Much of this site on the SnoaL-like domain-containing protein from Myroides is made of strands, where hydrophobic and aromatic side chains mingle with polar and charged ones. A binder has to cover the oily parts without leaving the polar groups short of partners.

Target sequence: MSNLELGKQQVIDFHINIQTWFNGTASNKEVLYKAIVNTFDPSFKMTNGDGNSVSYDAFTQWLPTVYGKFPTRQVEVKELKGYATFSHIIVEYIEIQQTEGIRTERESSAVFTLKDQQAIWYNLIERWV

Starting minibinder, 63 residues: VRRRSRIRSYRLEVNGRRYAVVVNYADDEEDAQVFVVDLDDNGAVYENWRDLPPELREALRRA

Here is the predicted structure of the unmutated complex.
């Protein structure tokens, strides 16, 4: 699997995991939490659709507050594309969330590093569509 | 409107120097959010618009 394909797969896997988290349907909550947070670099930083910076610490502290809070939320990604350099993987995609008839779309550009044949989230910039 | 924020991700060569670029352009240029890798400086990163090399900033204005 190419480095770019590893990055695309991580985008897909994360969004499956975060949907399960929102829905509160994990077979083991603590295992799913670790599966999510262990794919992020401790230096991870994102800029969300509202322009606010969110650190790794803020993200990992936010996750427990939303477990099971959106039991019907669907999360999907589409139009994944990008490239890899010698040092990073860059993946663009569209994230769609739908919760009880309310739909949001975010354009996303993610940056990963590579560790042990796994793409690790390093940076994310989002914009509402 | 084209001047509203829009995320761009691409590779750029400026004066023979290669960059991997993620940028969310903003109406106020200094509010642009960037992640840039200098591919000819061992993957060195820039995370702020103000810290970009001047020639790269100019190229991004035209992009």
């Amino acid at each position: 699997m190419s480095n770019l394909e590893l990055g695309k797969q991580q985008v897909i896997d994360f969004h499956i995991n975060i949907q399960t988290w929102f829905n509160g349907t994990a077979s083991n909550k603590e295992v799913l939490y670790k599966a999510i947070v262990n794919t992020f670099d401790p230096s991870f930083k994102m800029t969300n659709g509202d322009g606010n910076s969110v650190s790794y610490d803020a993200f990992t502290q936010w996750l427990p507050t939303v477990y099971g809070k959106f039991p019907t939320r669907q999360v999907e990604v589409k139009e994944l594309k990008g490239y890899a350099t010698f040092s990073h993987i860059i993946v663009e995609y569209i994230e769609i969330q739908q919760t009880e008839g309310i739909r949001t779309e975010r354009e996303s550009s993610a940056v990963f590093t590579l560790k042990d044949q796994q793409a690790i989230w390093y940076n994310l910039i989002e914009r509402w569509v | 409107v084209r001047r509203r924020s829009r995320i761009r991700s691409y590779r750029l060569e400026v004066n023979g120097r290669r960059y991997a670029v993620v940028v969310n352009y903003a109406d106020d240029e200094e509010d642009a959010q960037v992640f840039v890798v200098d591919l000819d400086d061992n993957g060195a990163v820039y995370e702020n618009w103000r810290d970009l090399p001047p020639e790269l900033r100019e190229a991004l204005r035209r992009a």

All structures and outcomes here are computed, not measured. Each design makes two replacements in the parent sequence, meaning the best binder so far. Replaced residues always belong to the binder.

## Design 1: Phe35 and Gly43

The replacements are Phe35 to Tyr and Gly43 to Pro. Phe35, on the binder's third strand, rests against target His88, Val111, Tyr122 and Asn123, while loop residue Gly43 grazes target Phe86, Ser87 and His88.

Predicted recognition of the target is poorer than for the parent sequence, and no reliable binding mode emerges. The added hydroxyl may be costly to bury, or proline may strain the loop.

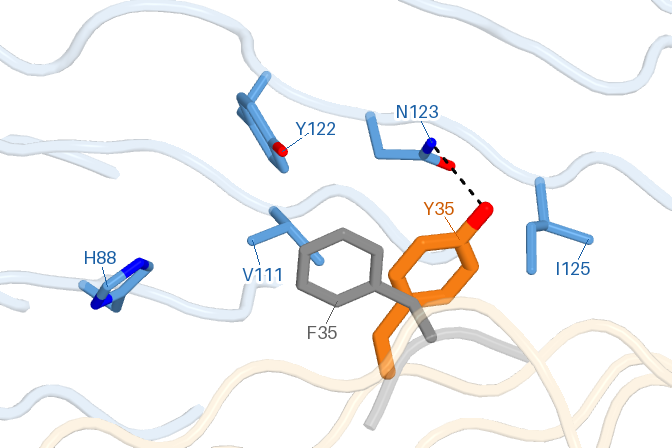
Phe35 to Tyr near target His88, Val111 and Tyr122, with the old side chain gray, the new one orange and target residues blue. These views use one predicted model apiece and draw its polar contacts as dashes; the text counts only contacts that most of the models share.

## Design 2: Arg6 and Gln33

Arg6 to Leu removes a loop's salt bridge to target Glu107, along with a like-charge encounter with target Arg127. Gln33 to Glu alters a third-strand contact with target Thr47 and Ile125.

The modelled interaction is weakened, and the binder's placement is uncertain. A carboxylate beside isoleucine could be responsible, as could the missing salt bridge.

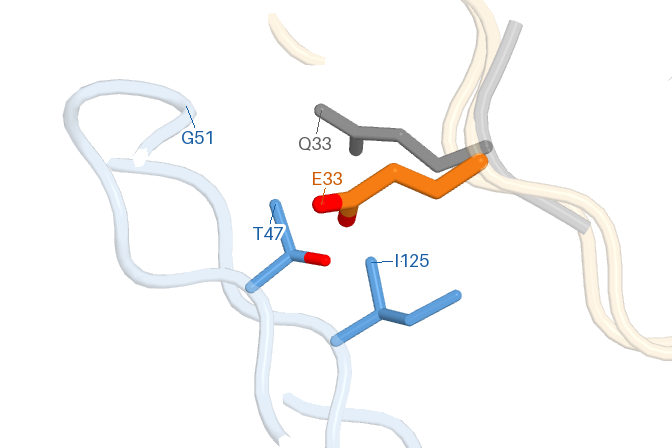
Gln33 to Glu, overlaid on the parent's pose, near target Thr47 and Ile125.

## Design 3: Arg8 and Phe35

Arg8 to Lys changes a first-strand residue that only brushes target Glu92. Phe35 to Lys replaces the ring lying against target Val111 and Tyr122.

This binder is expected to bind less avidly than the parent sequence. No dependable complex is available to inspect, but trading a packed ring for a charge seems the greater disruption.

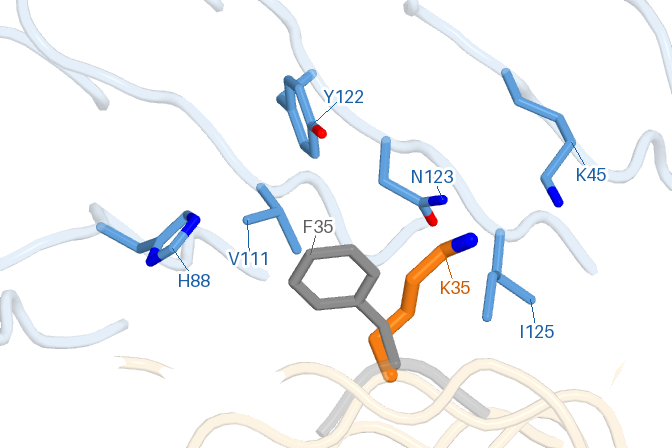
Phe35 to Lys, overlaid on the parent's pose, near target Val111 and Tyr122.

## Design 4: Ala20 and Val37

Ala20 to Tyr enlarges a second-strand residue touching target Tyr83. Val37 to Asp puts an acid where the third strand meets target His88.

The computed effect on binding is unfavorable, with no trustworthy arrangement of the chains. Crowding by tyrosine and loss of valine's nonpolar surface are both plausible causes.

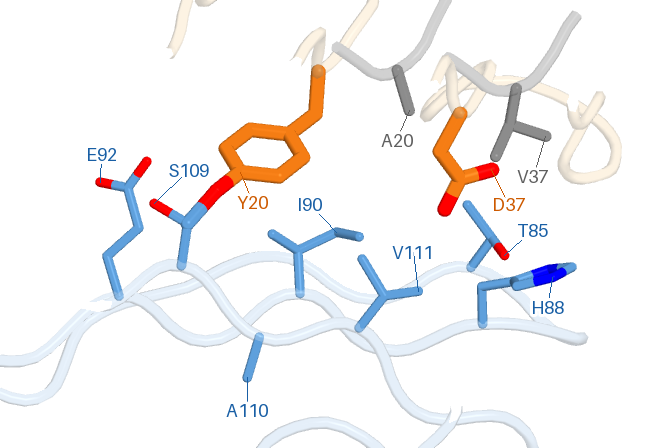
Ala20 to Tyr and Val37 to Asp, with target Thr85, His88 and Ile90.

## Design 5: Val34 and Glu47

Val34 to Trp adds bulk at a third-strand position that scarcely reaches target Ile125. Glu47 to Val removes a loop's salt bridge to target Lys45.

Applied to the parent sequence, the pair is predicted to disfavor binding. Its contacts are unresolved; the charge pair may matter, or tryptophan may disturb the binder's fold.

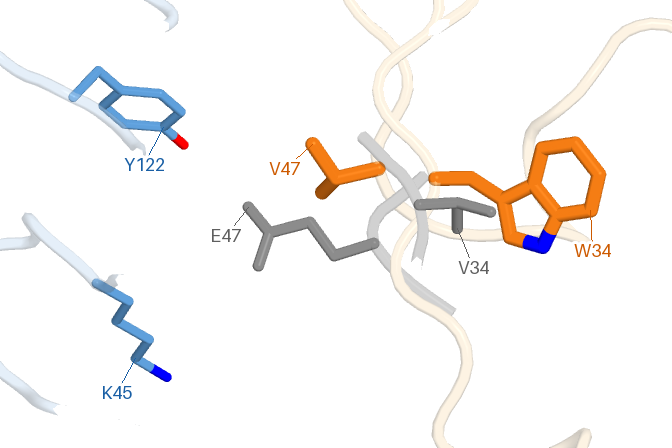
Glu47 to Val and Val34 to Trp, with target Lys45 and Tyr122.

## Design 6: Ile7 and Val22

Ile7 to Leu reshapes a first-strand side chain lying across target Glu107, Ile125, Glu126 and Arg127. Val22 to Phe enlarges the second strand's contact with target Ile90.

If we introduce both, we see looser predicted binding and no settled pose. Phenylalanine may be too large here, although the two effects cannot be separated.

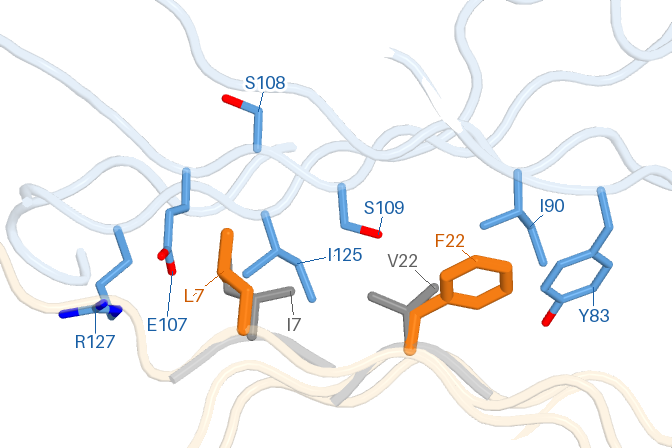
Ile7 to Leu and Val22 to Phe, overlaid on the parent's pose, with target Ile90 and Ile125.

## Design 7: Phe35 and Leu39

Phe35 to Glu removes the ring beside target Val111 and Tyr122. Leu39 to Ile changes a loop residue resting on target Thr85 and Phe86.

Modelled recognition falls below that of the parent sequence, and the docking is unreliable. As with lysine, a charge at position 35 probably suits this largely nonpolar patch poorly.

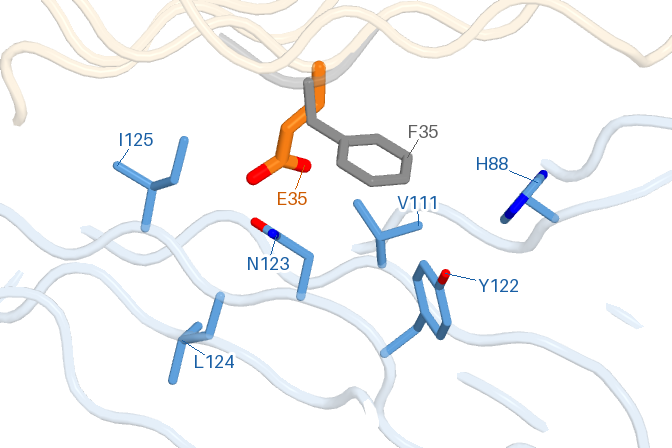
Phe35 to Glu, overlaid on the parent's pose, near target His88, Val111 and Tyr122.

## Design 8: Ile7 and Val37

Ile7 to Trp and Val37 to His put rings in place of branched side chains, whose partners include target Ile125 and His88, respectively.

The computed interaction weakens, leaving no convincing complex. Either ring may fit badly where a compact aliphatic group sits in the parent.

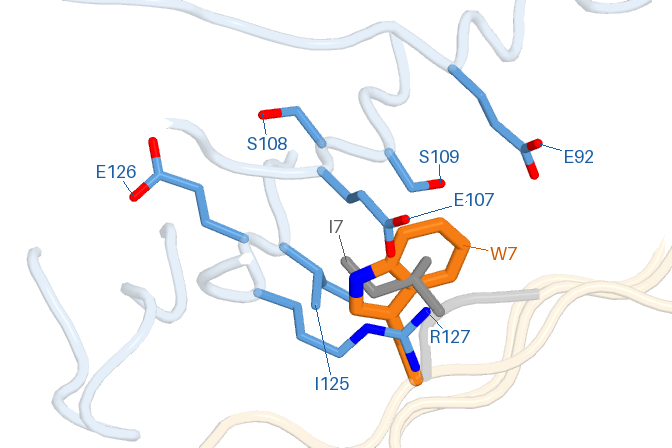
Ile7 to Trp near target Glu107, Ile125 and Arg127.

## Design 9: Ile7 and Val37

Ile7 to Leu now accompanies Val37 to Ile. The old residues again meet the target around Ile125 and at His88.

This binder is predicted to bind far more avidly, and it becomes the parent sequence. Leu7 keeps target Glu107, Ile125 and Arg127, and exchanges Glu126 for Ser108 and Ser109. Ile37 stays against target His88. Binder Val22 gains target Ser109, while binder Ser9 loses its hydrogen bond to target Glu92.

Modest reshaping that preserves hydrophobic character probably improves the fit. Leu7 also appears in design 6, so it does not guarantee a gain, and neither replacement can take sole credit.

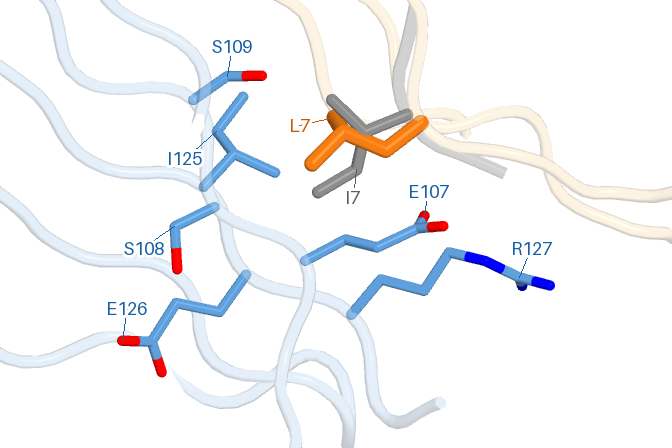
Ile7 to Leu near target Ser108, Ser109 and Ile125.

## Design 10: Phe35 and Ile37

Phe35 to Glu and Ile37 to Glu place two acids on the third strand. In the new parent, Phe35 touches target Val111, Tyr122 and Asn123, and Ile37 touches target His88.

The predicted effect is strongly unfavorable, with no credible binding mode. Neighboring carboxylates would likely repel each other and resist leaving water.

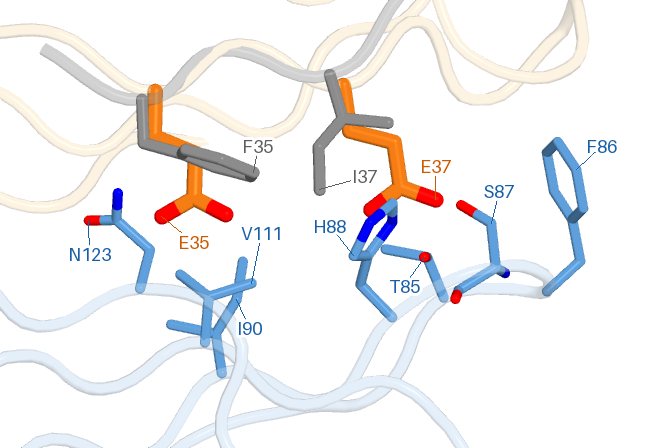
Phe35 to Glu and Ile37 to Glu, overlaid on the parent's pose, with target His88 and Val111.

## Design 11: Arg6 and Ser9

Arg6 to Asp reverses a loop charge that now just skims target Arg127. Ser9 to Lys lengthens a first-strand residue that hydrogen-bonds to target Tyr83 and touches target Glu92.

Applied to the parent sequence, the pair is roughly neutral for predicted binding and is not kept. Asp6 remains peripheral, while Lys9 touches target Glu92 and forms a salt bridge with target Glu107. The binder shifts, and its Ser5 gains hydrogen bonds to the target backbone at Gly49 and Glu126. Binder Leu7, Tyr10 and Gln33 lose contact with target Glu107, Tyr83 and Thr47, respectively, so gains and losses appear to cancel.

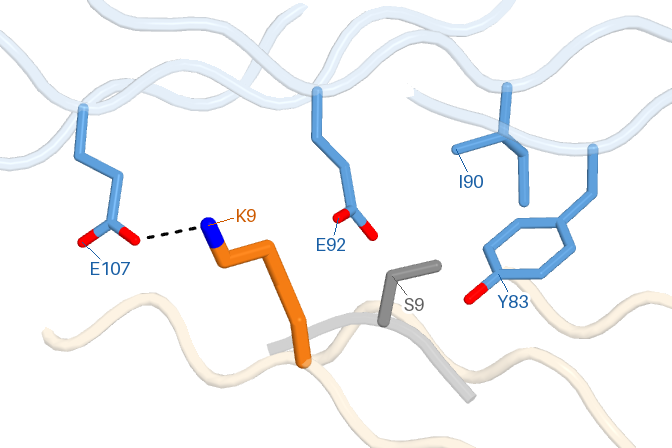
Ser9 to Lys near target Tyr83, Glu92 and Glu107.

## Design 12: Gln33 and Glu47

Gln33 to Asp shortens and charges the side chain against target Thr47 and Ile125. Glu47 to Val removes the partner of target Lys45.

With both introduced, we see much looser modelled binding and no clear pose. This echoes designs 2 and 5, suggesting that an acid at 33, valine at 47, or both are harmful.

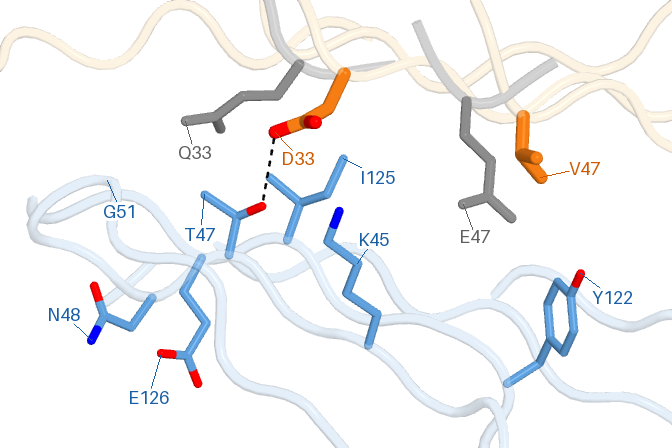
Gln33 to Asp and Glu47 to Val, with target Lys45, Thr47 and Ile125.

## Design 13: Ile37 and Gly43

Ile37 to Gln makes the contact with target His88 polar. Gly43 to Val adds a side chain where a binder loop skirts target Phe86, Ser87 and His88.

Predicted recognition is far poorer than for the parent sequence, and the geometry is uncertain. Glutamine may sacrifice hydrophobic packing, or the loop may need glycine's flexibility.

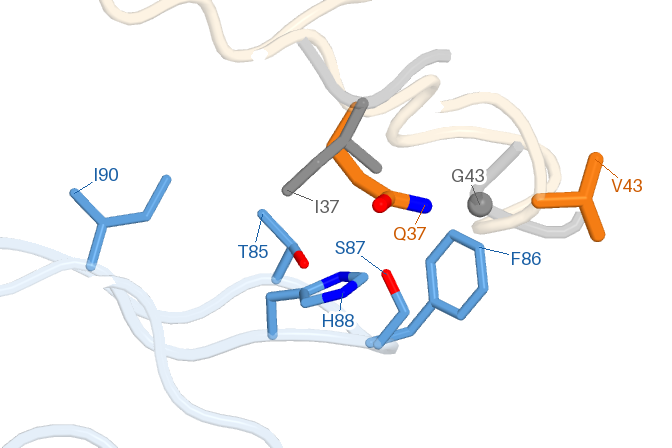
Ile37 to Gln and Gly43 to Val, overlaid on the parent's pose, with target Phe86 and His88.

## Design 14: Arg11 and Val22

Arg11 to Ala trims a first-strand residue lying against target Tyr83. Val22 to Leu extends one that touches target Ser109.

The interaction is weakened in the prediction. Both new residues keep those partners, and the backbone hydrogen bond to target Tyr83 passes from binder Tyr10 to Ala11. Binder Gln33 gains a hydrogen bond to target Thr47, and binder Ile37 reaches target Thr85 and Ile90, but binder Phe35 and Leu39 lose target Asn123 and Thr85, respectively. These mixed changes do not explain the decline.

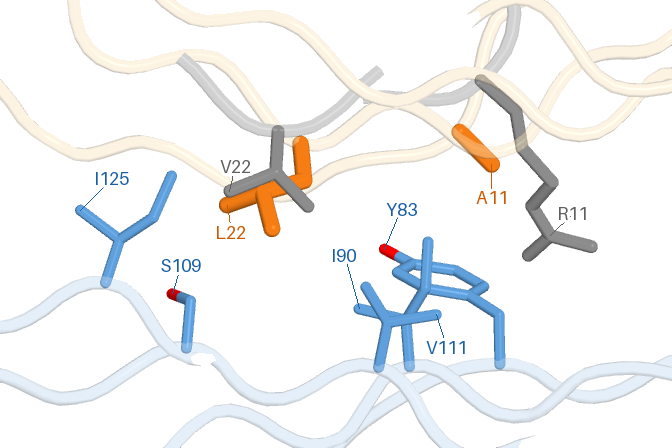
Val22 to Leu and Arg11 to Ala, with target Tyr83, Ile90 and Ser109.

## Design 15: Ser9 and Asn48

Ser9 to Thr adds a methyl group to the residue meeting target Tyr83 and Glu92. Asn48 to Ser changes a loop residue with no lasting target contact.

This binder is expected to bind far more avidly and becomes the parent sequence. Thr9 still touches target Glu92 but now hydrogen-bonds to target Ser109, while Ser48 finds no steady partner. Binder Gln33 and Ile37 gain the same contacts as in design 14, so those alone are unlikely to explain the improvement. Binder Tyr10 loses its bond to target Tyr83, and binder Leu39 leaves target Thr85 and Phe86.

Threonine favors strands and retains a hydroxyl, making it the likelier contributor, though Ser48 could act through the loop.

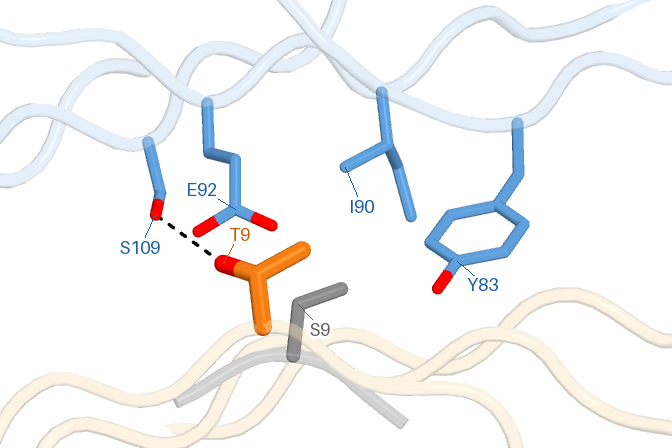
Ser9 to Thr near target Tyr83, Glu92 and Ser109.

## Design 16: Leu7 and Leu39

Leu7 to Arg charges the position against target Ser108, Ser109, Ile125 and Arg127. Leu39 to Asn changes a loop residue now resting on target Tyr83.

The computed effect on binding is strongly unfavorable, and the binder cannot be reliably placed. Arginine may be repelled by target Arg127, and both replacements give up hydrophobic surface.

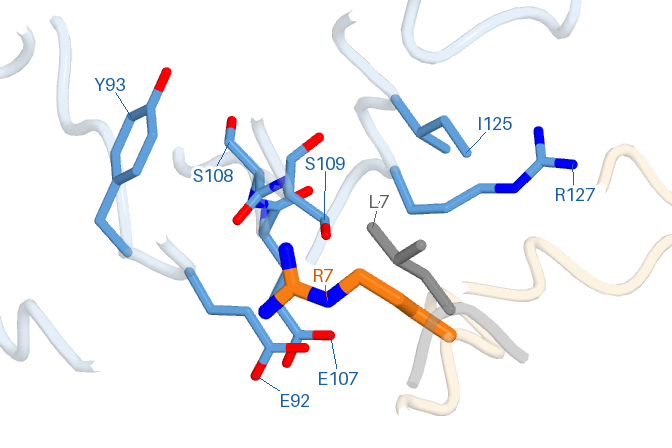
Leu7 to Arg near target Glu107, Ile125 and Arg127.

## What the target asks of a binder

The best design carries Ile7 to Leu, Ser9 to Thr, Val37 to Ile and Asn48 to Ser, and its predicted binding is far better than the starting binder's.

Final sequence: VRRRSRLRTYRLEVNGRRYAVVVNYADDEEDAQVFVIDLDDNGAVYESWRDLPPELREALRRA

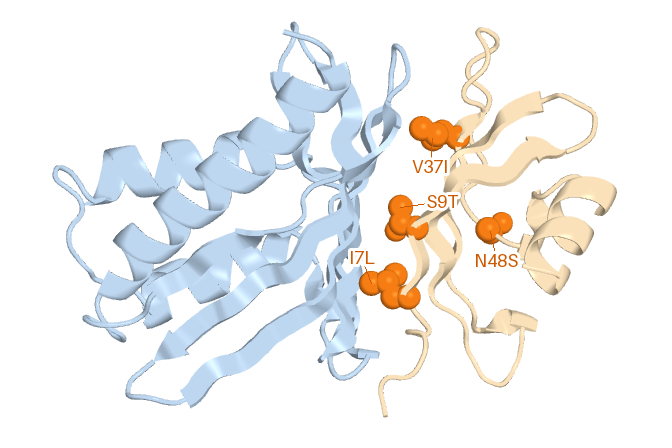
The whole final complex, with the target pale blue, the binder pale orange and side chains that differ from the start as orange spheres.

The predictions favor a closely fitted, mostly uncharged face on the binder's strands. Aliphatic side chains carry much of it: Leu7 against target Ser109 and Ile125, Val22 against target Ile90, and Ile37 against target Thr85, His88 and Ile90. Phe35 supplies a nonpolar ring for target Val111 and Tyr122. Neutral polar groups suit the target's hydroxyls, with binder Thr9 bonding to Ser109 and binder Gln33 to Thr47. Binder Arg11 and Glu47, which finish against target Tyr83 and Tyr122, also seem worth retaining.

The predictions disfavor designs with charges at binder positions 7, 33, 35 or 37, rings at 7, 20, 22 or 37, added polarity at 35 or 37, or a replaced Gly43. Because replacements come in pairs, each warning is an inference. Both predicted gains come from small changes in shape that preserve side-chain chemistry.